# Fitting a minibinder to a mixed surface on bacterioferritin

How can one small protein accommodate aromatic rings, opposite charges and exposed backbone all at once? This site on bacterioferritin from Sporomusaceae poses that problem for a 93-residue helical minibinder.

Target sequence: MKNQRNHEQHPKQLYSLPDPYPTPRVTGKSPYYASILLEDYAGISGELTAIHQYIYHYLTMEECHTKIATLAHQIAIVEMHHLTLLGKIICLLGNYPVMHSNDHGFMRFWNADFVYYGDTVYDKLSANMKHEMDAIQNYRRHQHLIDDPFIQELLERIILDEEHHFQLFKTCRDEFCATFPD

Starting binder: MVEKLYELMKNLKTQEDLKEVARLFHKVLTEMDLSDDEKRELSDLFKKRVYQFFQARGEDEKFSLFYDGFSANRNLTDDDLDDLVDAVMDSKN

All structures here are predicted, and every verdict on binding is computed from them rather than measured. Each candidate makes substitutions in the running best, initially the starting binder.

## 1. L29M

Q: Binder Leu29, in helix 2, rests against target Gly105 and Phe106. What is the expected affinity change for L29M?

A: An increase, so L29M is carried forward. Met29 meets target His104, while binder Phe25, Ser43 and Phe70 gain contacts along target residues 104 to 106. Flexible methionine may let this stretch settle better, although binder Ser43 loses a hydrogen bond and Asp36 a contact.

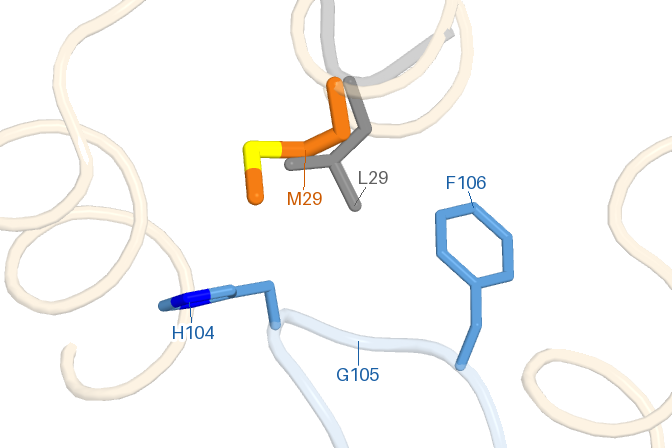
L29M beside target His104, Gly105 and Phe106, with the old side chain gray, the new one orange and target residues blue. These views use one predicted model apiece and draw its polar contacts as dashes; a bond that most other predictions lack is treated as absent in the text.

## 2. Y67L

Q: Binder Tyr67, in helix 4, hydrogen-bonds to target Asn102. Claim: Y67L binds better than the running best. Agree or disagree?

A: Disagree; predicted binding is about equal, and Tyr67 stays. Leu67 only grazes target Ser35 and Asn102, suggesting that the hydrogen bond is dispensable.

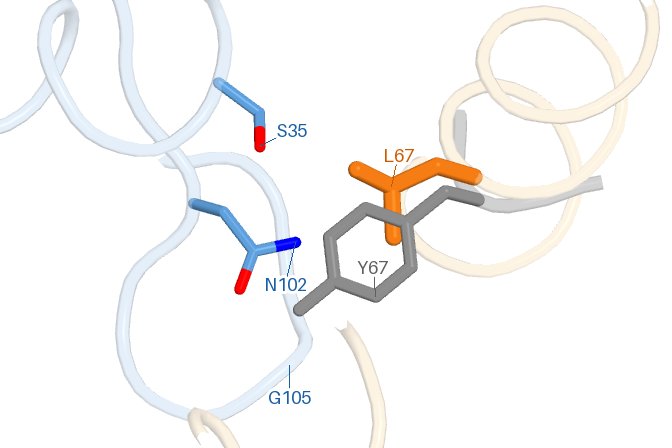
Y67L with target Ser35, Asn102 and Gly105.

## 3. Y51I, Y67F, N73Y

Q: Binder Tyr51 lies against target Pro31 and Tyr32, Tyr67 bonds to target Asn102, and Asn73 skims target Phe106. Should this candidate bind worse than the running best?

A: Yes, far worse by prediction, and it is dropped. It has no reliable placement on the target, so contacts cannot single out a cause.

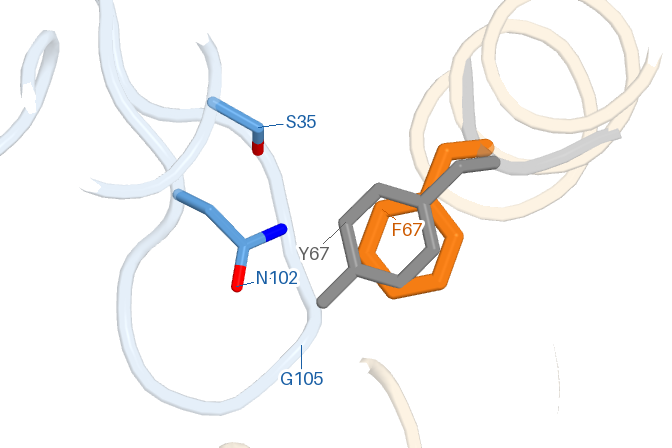
Y67F laid onto the earlier design's pose, with target Ser35, Asn102 and Gly105.

## 4. D60E

Q: Consider D60E, where binder Asp60 in helix 4 just brushes target Pro31. Does it raise, lower or preserve binding?

A: It preserves predicted binding, and the running best stands. Glu60 keeps the same charge and marginal contact.

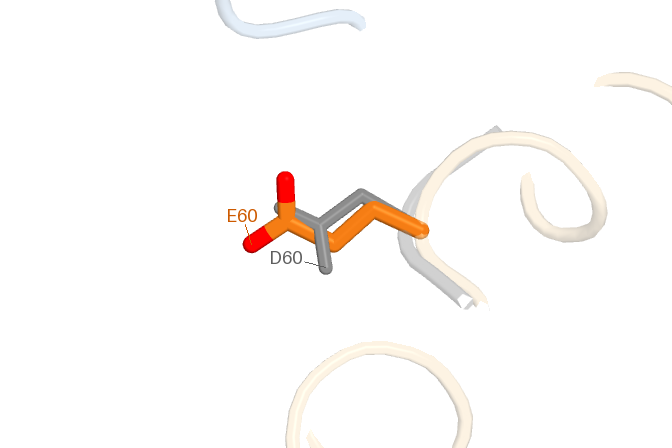
D60E, with no target residue near enough to draw.

## 5. D44M

Q: Binder Asp44, in helix 3, forms a salt bridge with target Arg141 and touches target Leu145. Where does D44M land relative to the running best?

A: Far below it in predicted binding, so Asp44 stays. Met44 contacts target Ile36 instead, and that hydrophobic contact apparently cannot replace the charge pair.

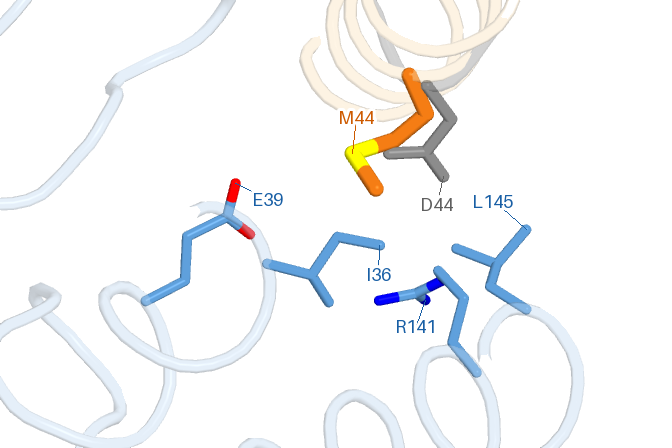
D44M with target Ile36, Glu39, Arg141 and Leu145.

## 6. H26L, K47L, Y51V

Q: Binder His26 touches target Phe106, Lys47 lies along target Tyr32 and hydrogen-bonds to Ser35, and Tyr51 covers target Pro31 and Tyr32. What affinity change is expected from these substitutions?

A: A large decrease, and none is kept. Leu26 retains its contact, but Leu47 scarcely reaches the target and Val51 loses Pro31. Shorter side chains probably leave the target helix poorly covered, despite new salt bridges elsewhere, though no substitution is isolated.

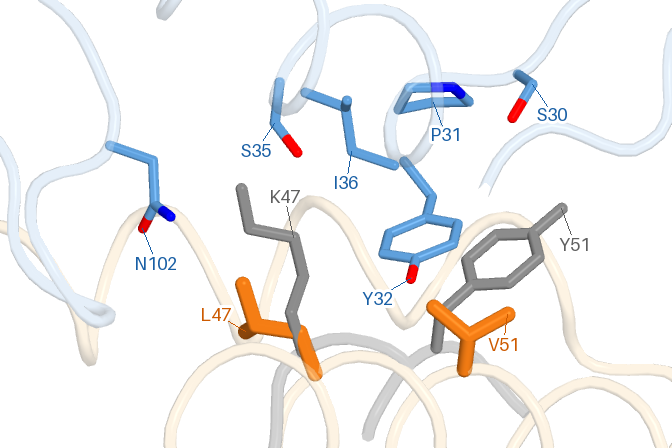
K47L and Y51V with target Pro31, Tyr32, Ser35, Ile36 and Asn102.

## 7. Y6R, Y67N, L76K

Q: Binder Tyr6 and Leu76 have no lasting target contact, while Tyr67 bonds to target Asn102. Claim: this candidate beats the running best. Agree or disagree?

A: Disagree; it is modelled as about equal and set aside. Arg6 and Lys76 stay off the interface, and Asn67 only brushes target Ser35 and Asn102. Again, Tyr67 looks replaceable.

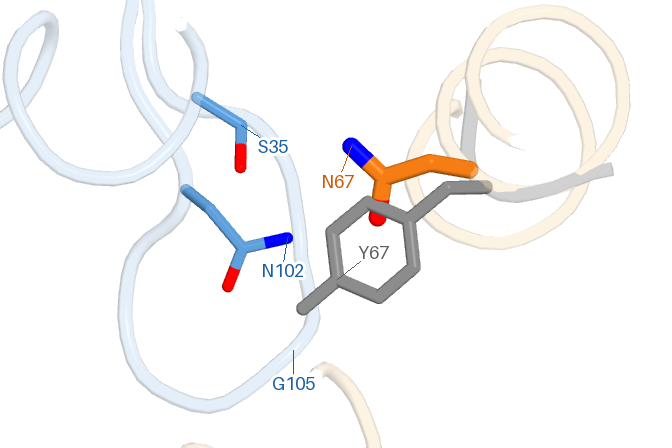
Y67N with target Ser35, Asn102 and Gly105.

## 8. F46W

Q: Binder Phe46, in helix 3, makes no consistent contact with the target. Should F46W bind worse?

A: No, it is predicted to bind better and becomes the running best. Trp46 also stays off the interface, though binder Asp36 regains target His104. The larger ring might adjust the binder's own packing, but the contacts offer no clear explanation.

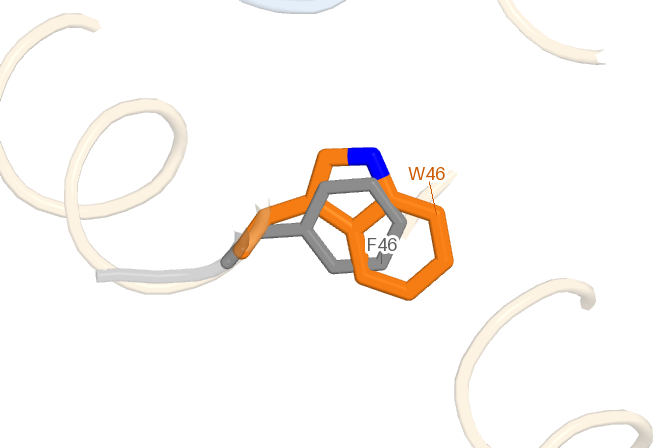
F46W, with no target residue within drawing range.

## 9. R40Q, S43A, K47R

Q: In binder helix 3, Arg40 sits against the like-charged target Arg141, and Ser43 touches target His104. Lys47 contacts target Tyr32, Ser35 and Asn102 and pairs with Glu39. Do these substitutions raise, lower or preserve binding?

A: They raise predicted binding, and all are carried forward. Gln40 touches target His104 and Arg141, and Ala43 keeps His104. Arg47 retains the salt bridge, reaches target Ile36 and hydrogen-bonds to the Ser35 backbone. Reduced repulsion and arginine's longer reach may both help, but their shares cannot be separated.

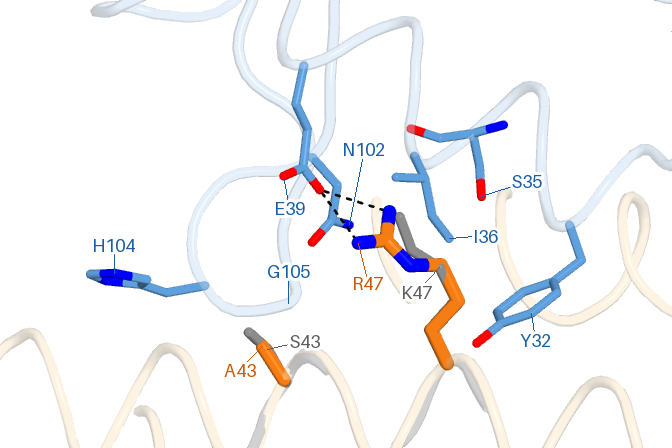
K47R and S43A with target Tyr32, Ser35, Ile36, Glu39 and His104.

## 10. N73H

Q: Binder Asn73, in a loop, lightly touches target Phe106. Where does N73H land relative to the running best?

A: On par in the prediction, so Asn73 stays. His73 is just as peripheral, which probably leaves its ring little to contribute.

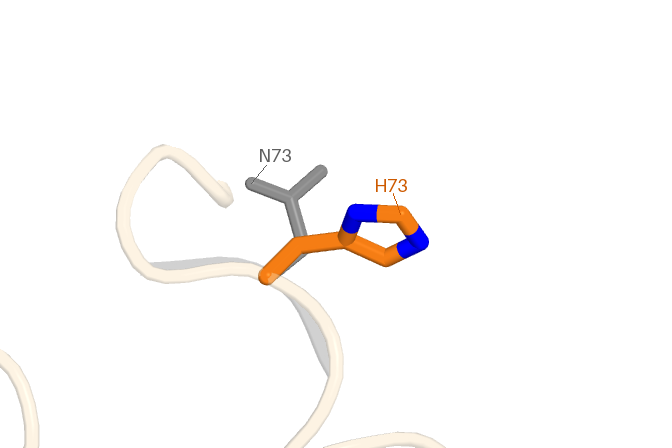
N73H, with no target residue close enough to show.

## 11. D36Q, F63R, N73E

Q: Binder Asp36 meets target His104, Phe63 rests on target Pro31 and Tyr32, and Asn73 grazes target Phe106. How is affinity expected to change?

A: It falls sharply in the prediction, and the candidate is discarded. No dependable bound arrangement emerges. Putting a charge where Phe63 meets two rings is a plausible cause, but the other substitutions could contribute.

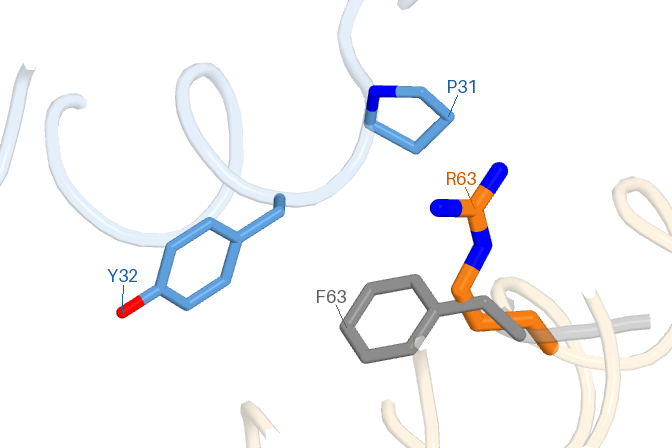
F63R with target Pro31 and Tyr32.

## 12. F25L

Q: Binder Phe25, in helix 2, leans on target Gly105. Claim: F25L makes a better binder. Agree or disagree?

A: Disagree; computed binding is about equal, and Phe25 remains. Leu25 loses the contact, perhaps offset by binder Met29 reaching target Phe106 and a backbone hydrogen bond between binder Asp36 and target His104.

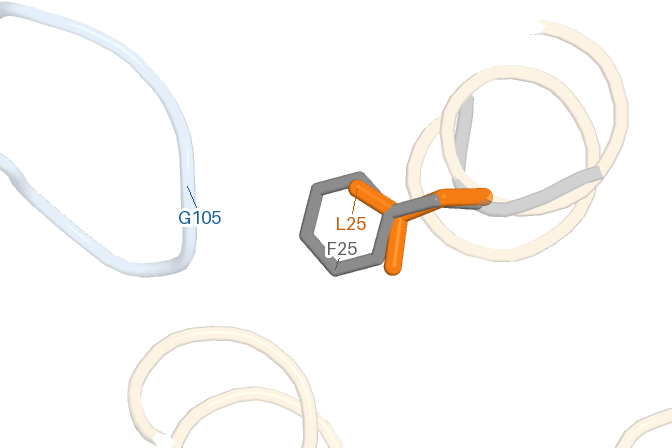
F25L with target Gly105.

## 13. K39E, Y51Q, Y67I

Q: Binder Lys39 touches target His104, Tyr51 touches target Tyr32, and Tyr67 bonds to target Asn102. Should this candidate bind worse than the running best?

A: Yes, it is predicted to, and it is not kept. Glu39 and Gln51 retain their partners, while Ile67 hardly reaches Asn102. Since position 67 tolerates leucine and asparagine, the charge reversal at 39 or the lost ring at 51 seems the likelier cause.

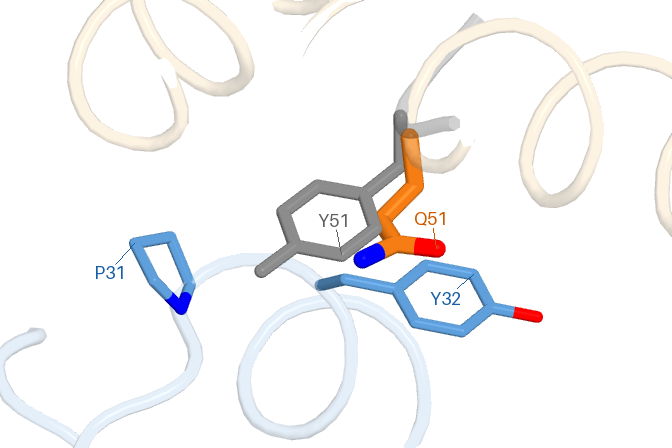
Y51Q with target Pro31 and Tyr32.

## 14. D60E

Q: Consider D60E on the current running best, where binder Asp60 still skims target Pro31. Does it raise, lower or preserve binding?

A: It preserves modelled binding and is not adopted. Glu60 makes no stable target contact, consistent with a position at the rim.

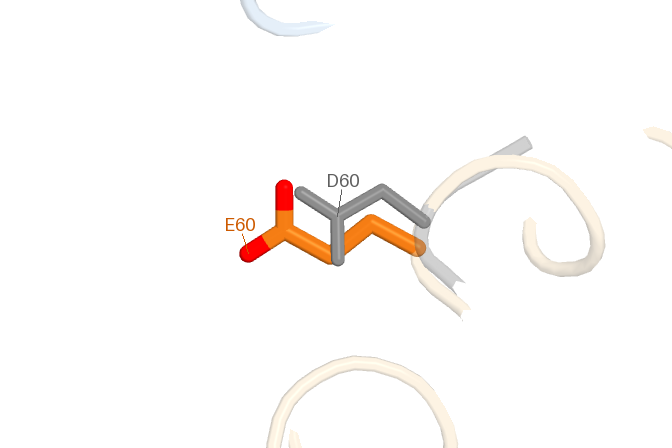
D60E, with no target residue near enough to appear.

## 15. A43G, D44N, F70W

Q: Binder Ala43 touches target His104, Asp44 pairs with target Arg141, and Phe70 meets target Phe106. Where does this candidate land?

A: Far below the running best in predicted binding, so it is dropped. Gly43 and Asn44 make only glancing contacts, while Trp70 lies against target Gly105 and Phe106. The lost salt bridge echoes D44M, but glycine may also loosen the helix, and tryptophan adds bulk.

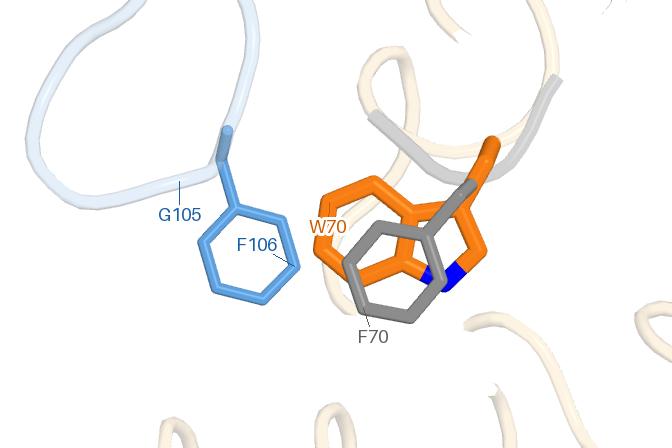
F70W with target Gly105 and Phe106.

## 16. S71H

Q: Binder Ser71, in helix 4, touches target Phe106 and hydrogen-bonds to target Asn102 and the backbones of Gly105 and Met107. What is the expected affinity change for S71H?

A: A large decrease, so Ser71 stays. His71 keeps the hydrogen bonds, but binder Phe25 loses target Gly105, and binder Gln40 and Ala43 lose target His104. The bulkier ring may wedge the target loop away.

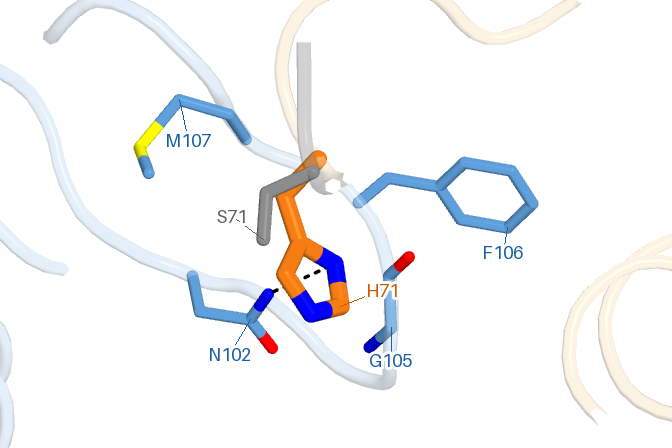
S71H with target Asn102, Gly105, Phe106 and Met107.

## What this target wants

The overall best combines L29M, R40Q, S43A, F46W and K47R. It is predicted to bind far better than the start, with a confidently modelled interface.

Final binder: MVEKLYELMKNLKTQEDLKEVARLFHKVMTEMDLSDDEKQELADLWRKRVYQFFQARGEDEKFSLFYDGFSANRNLTDDDLDDLVDAVMDSKN

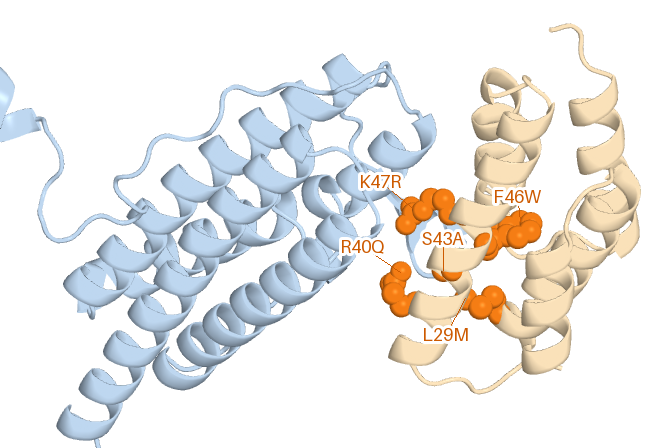
The final complex, with the target pale blue, the binder pale orange and side chains that differ from the start as orange spheres.

The predictions favor complementary charges on binder helix 3: Asp44 facing target Arg141, and a long, positive residue at 47 reaching target Glu39. Arg47, neutral Gln40 and small Ala43 are favored as a set. Around target residues 102 to 107, the predictions prefer flexible Met29 and small, polar Ser71 on the binder, with Trp46 helping away from the interface.

Binder aromatics Tyr51 and Phe63 look worth keeping against target Tyr32, although that evidence comes from combined substitutions. Positions 25, 60, 67 and 73 each tolerate some change. The predictions argue most directly against removing the acid at 44 or adding bulk at 71.